The target was TsaB from Acinetobacter, a protein involved in making the tRNA modification threonylcarbamoyladenosine. The site consisted mostly of loops, flanked by helical residues, and the binder was a nanobody.

Target sequence: MKLLALESANEQCSVSLINDSQELYFQLDERAKAQTQTILPLTEQALLQTATQLADLTAIAFSRGPGSFSGVRINAAVTQALAWSQDLPVIPVSSLQALAQAAYRLTGLQQVTAVLDARMQEVYIANFCMDDHGIMQAIDEEKLLNYEQATAYCKYKPVGSGSELIKPEHIDSSNISTQISSVIKIQATAQDIAMIARMRAVQQDWVAAEHALPVYLRDDAWKKIPEQGKSN

Starting nanobody: QVQLVESGGGLVQAGGSLRLSCGASGTTSSIYRMGWYRQASGKQRELVASISRRGRKIYADSVKGRFTISRDNAKNTVYLQMNSLKPEDTAVYYCKAQTSRIGYSTVYWGQGTQVTVSS

Here is the predicted structure of the unmutated complex.
């Protein structure tokens, strides 16, 4: 099972290619304004260096937001074009979930509040706990909140670009993982998208390429997108 | 709602052939993949083959070269041609349809058809 994962919803751009649980390729470009110039070259390098054709993929995963308006749109558009060309399914992954997964990867924290700076004195926020498969799962809705509301919504150690913008009280800081999370930069990459997507691909929890669209929490018309695997 | 009806199962000797059919009815315009899964007694349900609306095929390694999936989009029907059958192919075969919506999909299953391959 080969998966390609694309991340450009934040200030960075990265690509990961995995075969089952094995990482075959990962590259991160930290340049803030290179997103349109880097995601396709990185994807080409991933395919060439692993001797993988686009048609050999099982699915393409991407961060669907919330995040940078242009970065989220570029990520979705590139994913749709690549997947549609080969009739591949796509796995849209929450940027907040990917951030929570990155927090686990970098610090070992199994309970976090993912917080992204949304500008205009607001943040994107949701609370996450690790499941039995090592995947961070949201325990509540993804929301766009002001700093006071987000502080009240925050249940665990806040991580991400918005973590310093809120002031939660009584977060346990006695363990080493919590202390590490305060001194290192935690940001989602395509590695975190790939990890989440692998578990969803096993269950074939994916969508058609034309339905891989970004999420815009700032517009009320783009409220929480239902995730349902139920059949009638 | 999507409803799936399988047919074509039965008893066959090893080396023989069967052709399974699955017709879809209801709100079929949203179906983007259909396929066949099987469940042998005491085992988990596993993919056999799937086909997209545009004709992209996926096969389990255990059936490559022996089984062929095809689709008639006008009839919303998927077929599984099973050749060179082995006793290990004995299972209940289920039709699956997967629809797609923005951000999620819904899965529909048929009731299954028994395939028994005698040695």
């Amino acid at each position: 099972m080969k998966l390609l994962a694309l991340e450009s919803a934040n200030e960075q751009c990265s690509v990961s290619l995995i075969n089952d649980s094995q990482e075959l390729y990962f590259q991160l470009d930290e340049r803030a304004k290179a997103q349109t110039q880097t995601i396709l070259p990185l994807t080409e390098q991933a395919l060439l260096q692993t001797a993988t054709q686009l048609a050999d993929l099982t699915a393409i995963a991407f961060s669907r937001g919330p995040g940078s308006f242009s970065g989220v749109r570029i990520n979705a558009a590139v994913t749709q074009a690549l997947a549609w060309s080969q009739d591949l399914p796509v796995i849209p992954v929450s940027s907040l979930q990917a951030l929570a997964q990155a927090a686990y990867r970098l610090t070992g924290l199994q309970q976090v509040t993912a917080v992204l700076d949304a500008r205009m004195q607001e943040v994107y926020i949701a609370n996450f706990c690790m499941d039995d498969h090592g995947i961070m799962q949201a325990i509540d809705e993804e929301k766009l909140l002001n700093y006071e509301q987000a502080t009240a919504y925050c249940k665990y150690k806040p991580v991400g670009s918005g973590s310093e913008l809120i002031k939660p009280e009584h977060i346990d800081s006695s363990n080493i993982s919590t202390q590490i999370s305060s001194v290192i930069k935690i940001q989602a990459t395509a590695q975190d998208i790939a990890m989440i997507a692998r578990m969803r691909a096993v269950q074939q929890d994916w969508v058609a390429a034309e339905h891989a669209l970004p999420v815009y929490l700032r517009d009320d018309a783009w409220k929480k997108i239902p995730e349902q695997g139920k059949s009638n | 709602q999507v409803q799936l009806v399988e047919s074509g199962g039965g008893l066959v000797q090893a080396g023989g052939s069967l052709r399974l059919s699955c017709g879809a009815s209801g709100t079929t315009s949203s179906i983007y993949r259909m396929g066949w899964y099987r469940q042998a007694s005491g085992k988990q349900r596993e993919l056999v083959a799937s086909i997209s609306r545009r004709g992209r095929k996926i096969y389990a390694d255990s059936v490559k070269g022996r089984f062929t999936i095809s689709r008639d989009n006008a009839k919303n029907t998927v077929y599984l041609q099973m050749n060179s059958l082995k006793p290990e192919d004995t299972a209940v075969y289920y039709c699956k349809a997967q629809t797609s919506r923005i951000g999620y999909s819904t899965v529909y299953w048929g009731q299954g058809t028994q395939v028994t391959v005698s040695s």

Residues are numbered sequentially along each chain, not by an antibody scheme. In the starting design, the binder's CDR2 met the target around Ala55, Leu57 and Trp84 to Leu88, while CDR1 and CDR3 lay along the target loop from Gln204 to Leu213. Each new design was made from the best design so far. All structures and outcomes described here are model-based predictions, and none has been tested experimentally.

The Q98D/R101K variant, set against the starting design, was predicted to be a far weaker binder. In CDR3, Gln98 had hydrogen-bonded to target Trp206 and the backbone of Gln204, whereas Arg101 had only grazed target Val207 and His211. The variant could not be placed reliably on the target. A short, charged aspartate may suit this spot poorly, but the two substitutions were not separated.

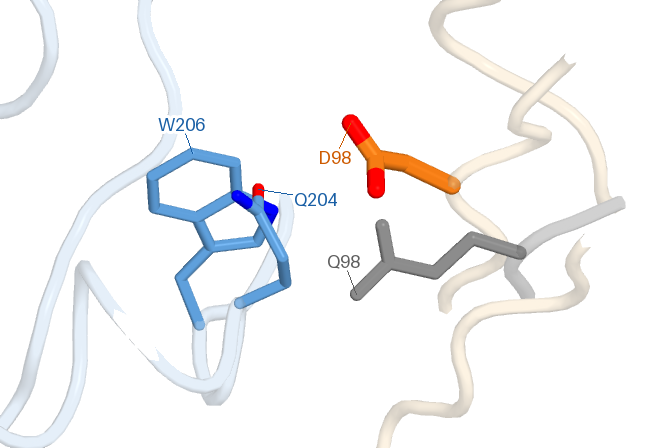
Q98D, with the old side chain in gray, the new one in orange, and target Gln204 and Trp206 in blue. Throughout, dashed lines are the polar contacts of just the one model drawn; some don't hold up in repeat predictions, and the text doesn't count them.

R56I/R101S left the modelled hold on the target far looser than in the starting design. Arg56 in CDR2 had hydrogen-bonded to the target backbone at Ala55, Leu57 and Gln86 while resting against Asp87 and Leu88. No dependable pose emerged for the variant. An isoleucine side chain cannot donate hydrogen bonds, a plausible cause, although R101S may have contributed.

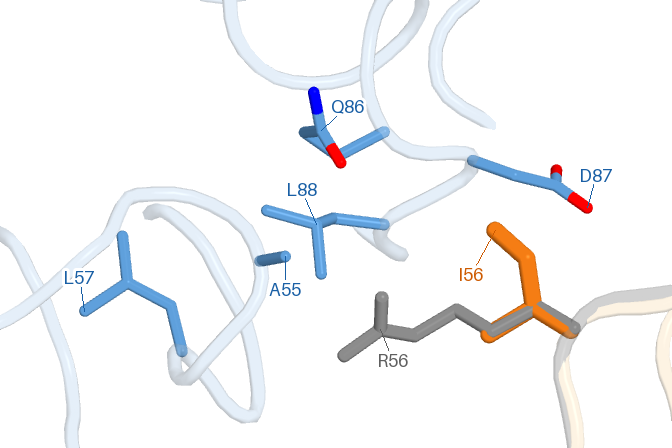
R56I, laid onto the earlier design's pose, beside target Ala55, Leu57, Gln86, Asp87 and Leu88.

Y32F/R53K was evaluated for its effect on binding, and the prediction was favorable. In CDR1, Tyr32 had hydrogen-bonded to target Trp206; Phe32 packed against that residue instead and kept the contacts with Val207 and Ala208. In CDR2, Lys53 brushed target Asp87 where Arg53 had made no lasting contact, and the backbone of binder Arg54 gained a hydrogen bond to Asp87. Either the less polar ring or the CDR2 adjustment could have helped, and both substitutions were carried forward.

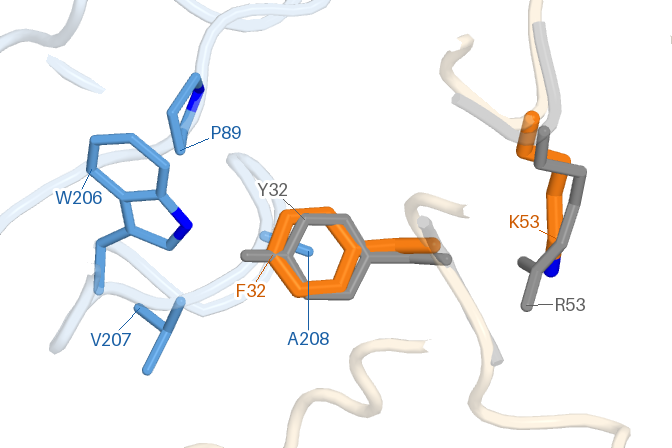
Y32F/R53K, shown with target Pro89, Trp206, Val207 and Ala208.

The R33T/V107H variant was a stronger predicted binder than the best design so far. Arg33 in CDR1 had only skimmed target Asp87, and Thr33 found no steady partner. In CDR3, Val107 had lacked a steady contact, but His107 lay against target Gln204 and hydrogen-bonded to its backbone. A larger, polar side chain reaching the loop is a reasonable explanation, though removing the arginine may also have mattered. Both substitutions were kept.

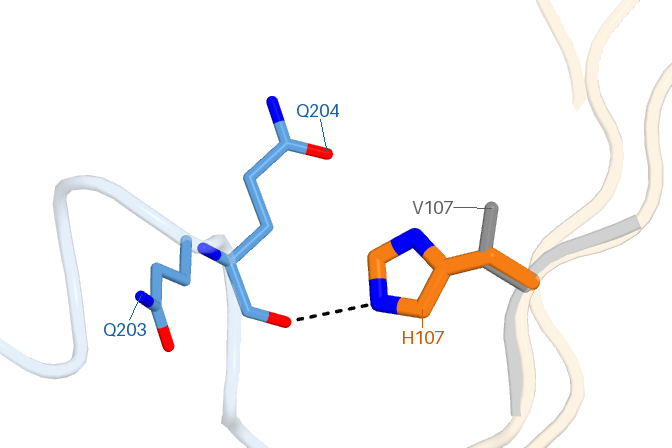
V107H beside target Gln203 and Gln204.

Q98N tightened the computed hold relative to the best design so far, and was carried forward. The shorter amide kept the hydrogen bond to the backbone of target Gln204 but gave up the one to Trp206, which now bonded to binder Thr33. Binder Phe32 gained packing with target Pro89, and framework Leu47 with Gln204. Hydrogen bonds from binder Tyr37 and Lys96 to Gln204, and from the Arg54 backbone to Asp87, were lost. The shorter, still neutral side chain seems to have let its neighbors settle differently.

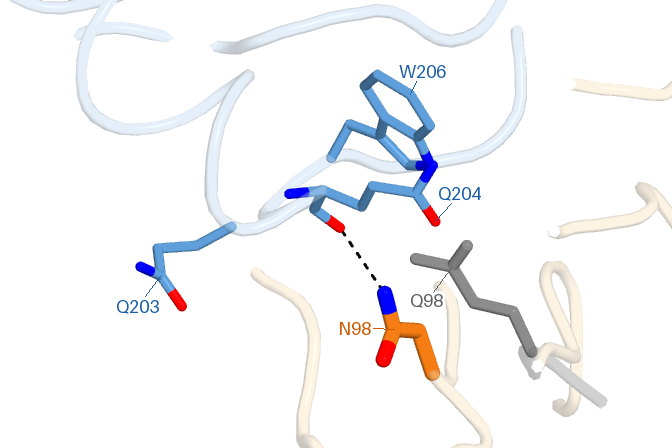
Q98N with target Gln203, Gln204 and Trp206.

For T33V/R54M, the predicted effect on binding was unfavorable against the best design so far. Valine, lacking threonine's hydroxyl, lost the hydrogen bond to target Trp206 and only grazed the loop. Met54 still lay against target Asp87 but lost arginine's bond to the Trp84 backbone, and binder Arg56 lost its contacts with Gln86 and Asp87. Either exchange of a polar group for a nonpolar one could have been responsible.

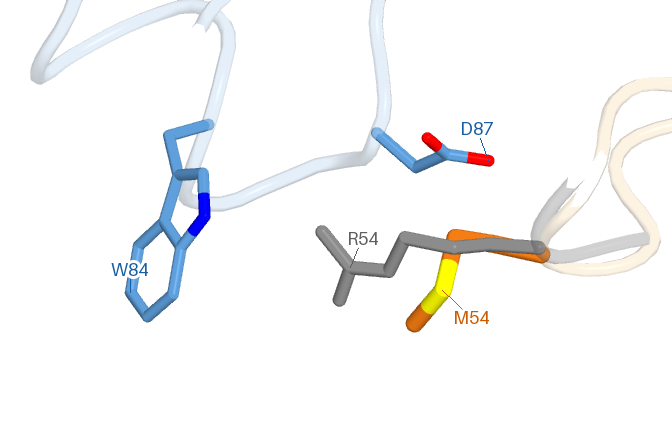
R54M beside target Trp84 and Asp87.

The I102P variant, set against the best design so far, was modelled as a weaker binder. Proline packed against target His211 and Leu213, as isoleucine had. Elsewhere, binder Leu47 left target Gln204, and Arg56 lost its bond to Gln86. The local contacts do not explain the result; proline may have constrained the CDR3 backbone unhelpfully.

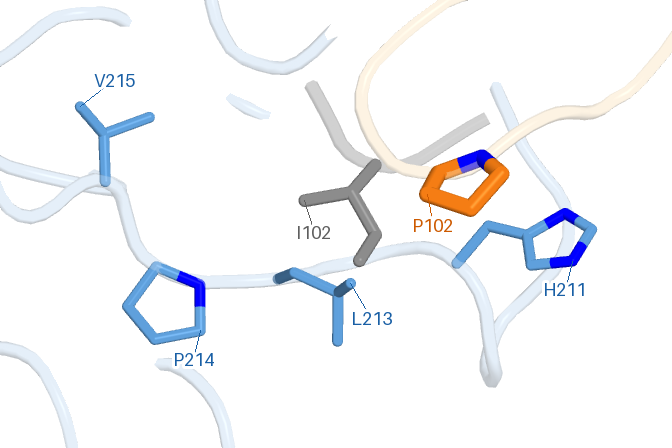
I102P with target His211, Leu213, Pro214 and Val215.

S30G left the predicted hold about as it was in the best design so far, and was not adopted. Neither serine nor glycine at this CDR1 position made lasting contact with the target. The bond from binder Arg56 to target Gln86 disappeared here too, suggesting that its loss alone costs little.

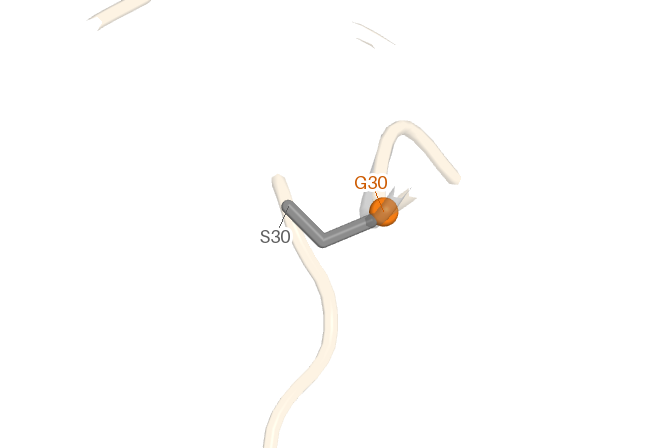
S30G, with no target residue near enough to be drawn.

The computed call on S100G, against the best design so far, was strongly unfavorable. Ser100 in CDR3 had rested on target Val207, hydrogen-bonded to the Ala208 backbone, and bonded to His211 through both side chain and backbone. Glycine made only a backbone-to-backbone bond with Ala208, and binder Ile102 came away from Leu213. A new bond from binder Asn98 to the Trp206 backbone evidently did not compensate. The serine hydroxyl probably anchored this part of CDR3.

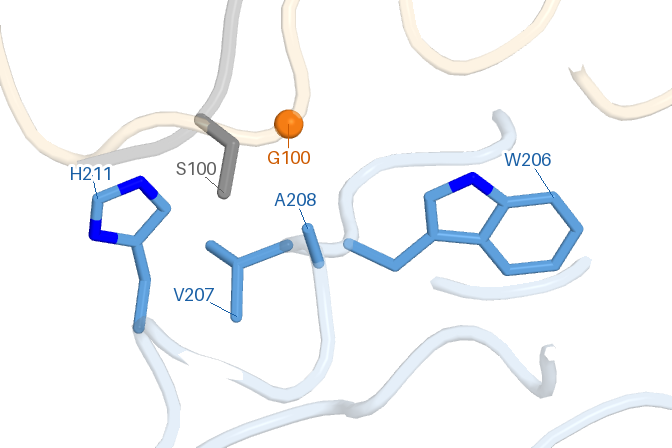
S100G with target Trp206, Val207, Ala208 and His211.

The R56E variant was predicted to bind far more weakly than the best design so far. Glutamate kept none of arginine's contacts with target Ala55, Leu57 and Gln86 to Leu88. Binder Ser52 and Arg54 also lost their bonds to Asp87 and Trp84, respectively, and Leu47 left Gln204. A carboxylate cannot donate hydrogen bonds to backbone carbonyls and was probably repelled by Asp87, unsettling CDR2.

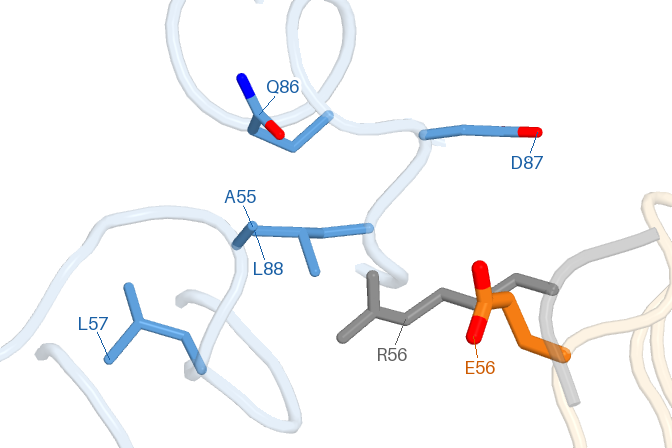
R56E beside target Ala55, Leu57, Gln86, Asp87 and Leu88.

H107R left the modelled hold much looser. In the best design so far, His107 packed against target Asp205 and hydrogen-bonded to it. Arginine kept the packing and formed a salt bridge, while binder Gly103 and Ser105 gained bonds to the target backbone. However, binder Leu47, Ile58 and Arg56 lost contact with Gln204, Trp206 and Gln86, respectively. The longer side chain may have shifted the binder, though the contacts do not clearly account for so large a drop.

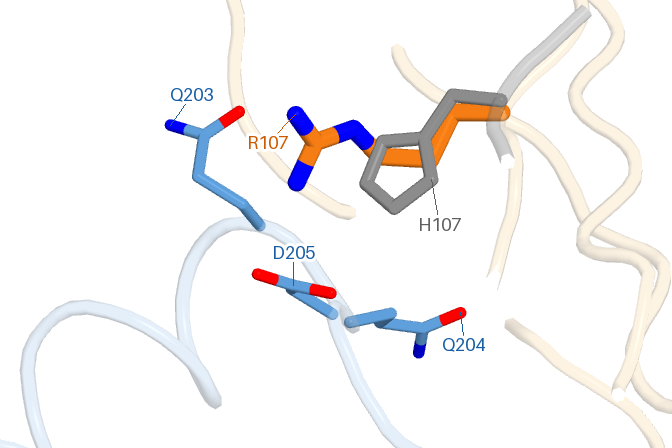
H107R with target Gln203, Gln204 and Asp205.

S52M/S100Y was evaluated against the best design so far, and the prediction was strongly unfavorable. Met52 in CDR2 traded serine's hydrogen bond to target Asp87 for packing against Trp206. Tyr100 still touched target Val207 and bonded to His211, but the bond to Ala208 and its own backbone bond to His211 were gone, as was the packing of binder Ile102 there. New CDR2 backbone bonds to Asp87 did not make up the difference. One or both positions probably lacked room for a bulky residue.

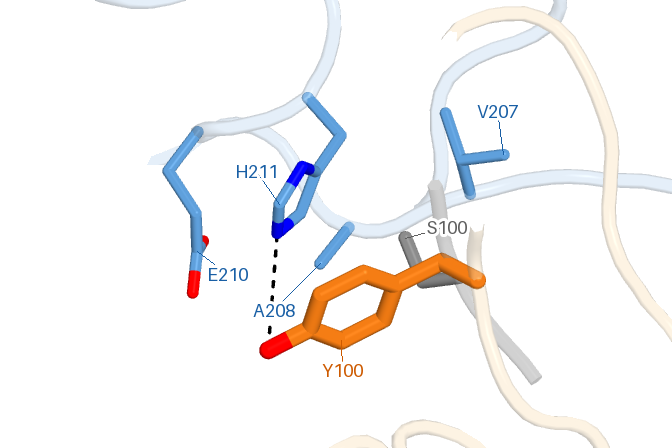
S100Y with target Val207, Ala208, Glu210 and His211.

The S50G/R54N variant was computed to be roughly equivalent to the best design so far, and was not kept. These CDR2 substitutions removed hydrogen bonds to target Gln204 and the Trp84 backbone, respectively, although Asn54 still lay against Asp87. Binder Ser52 also lost its bond to Asp87. Framework Tyr37 gained bonds to the backbone of target Val202 and Gln203, which may have offset the losses.

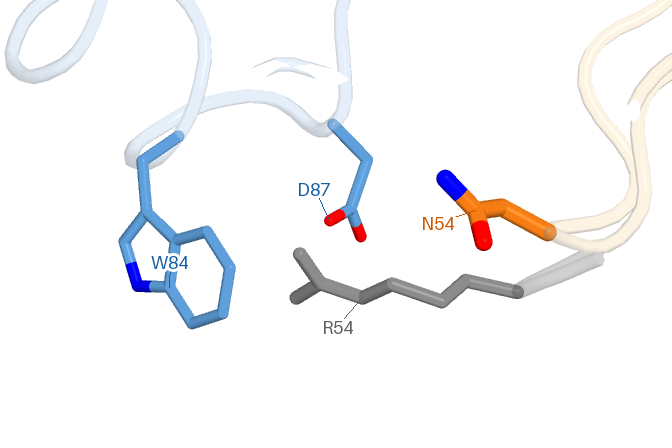
R54N beside target Trp84 and Asp87.

R56Y/S100I left the predicted hold far looser than in the best design so far. The variant had no trustworthy pose, so its contacts could not be read. It removed both the guanidinium that had bonded to the target backbone around Leu57 and the hydroxyl that had bridged Ala208 and His211, and the outcome agreed with the single substitutions at those binder positions.

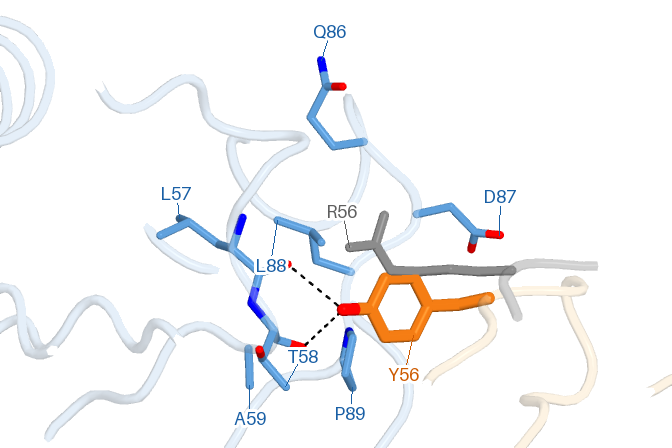
R56Y with target Leu57 to Ala59 and Gln86 to Pro89.

For I58L/S105M, the modelled effect on binding was strongly unfavorable against the best design so far. Ile58 in CDR2 had packed against target Trp206, while Ser105 in CDR3 had lightly touched Asp205 to Val207. No reliable placement was found for the variant. Altered branching beside Trp206 or crowding by methionine are both possible causes, and neither was isolated.

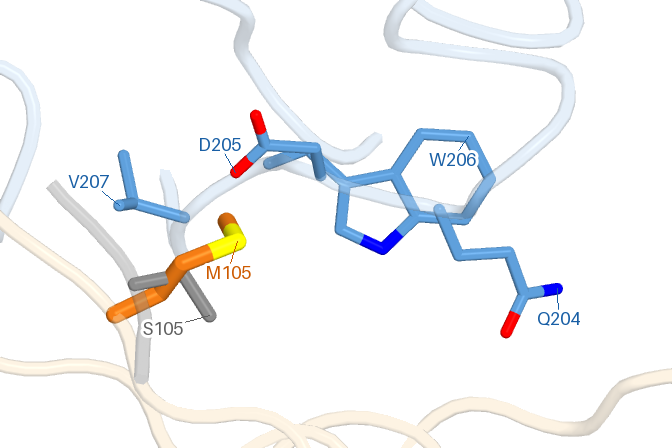
S105M with target Gln204, Asp205, Trp206 and Val207.

The best design overall was the one produced by Q98N, carrying Y32F/R33T/R53K/Q98N/V107H. It was predicted to bind far better than the starting nanobody, with a confidently modelled interface.

Final nanobody: QVQLVESGGGLVQAGGSLRLSCGASGTTSSIFTMGWYRQASGKQRELVASISKRGRKIYADSVKGRFTISRDNAKNTVYLQMNSLKPEDTAVYYCKANTSRIGYSTHYWGQGTQVTVSS

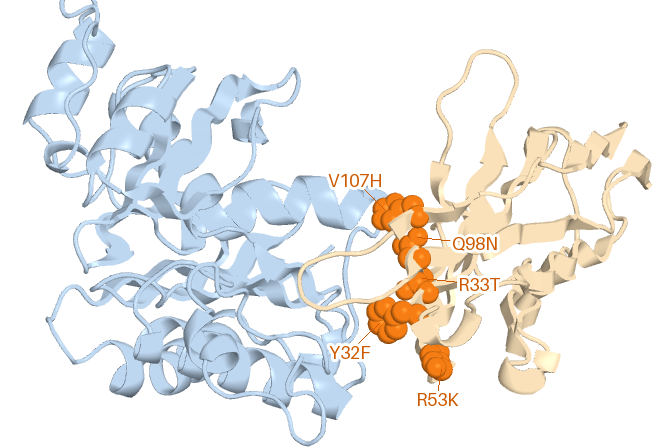
The final complex, with the target in pale blue, the binder in pale orange, and side chains that differ from the start as orange spheres.

The predictions favored a binder anchored by Arg56, donating hydrogen bonds to the target backbone near Ala55 and Leu57, and by Ser100, placing a small hydroxyl between target Ala208 and His211. Along the target loop from Gln204 to Ala208, they favored a short neutral amide at binder position 98 and histidine over arginine at 107. Phe32, Thr33 and Ile58 surrounded target Trp206, though their support came only from paired substitutions. Binder position 30 tolerated glycine, and positions 50 and 54 tolerated a joint change. The predictions argued against acidic or hydrophobic residues at 56, glycine or bulk at 100, and proline at 102, and, less certainly, against aspartate at 98 and methionine at 52 or 105.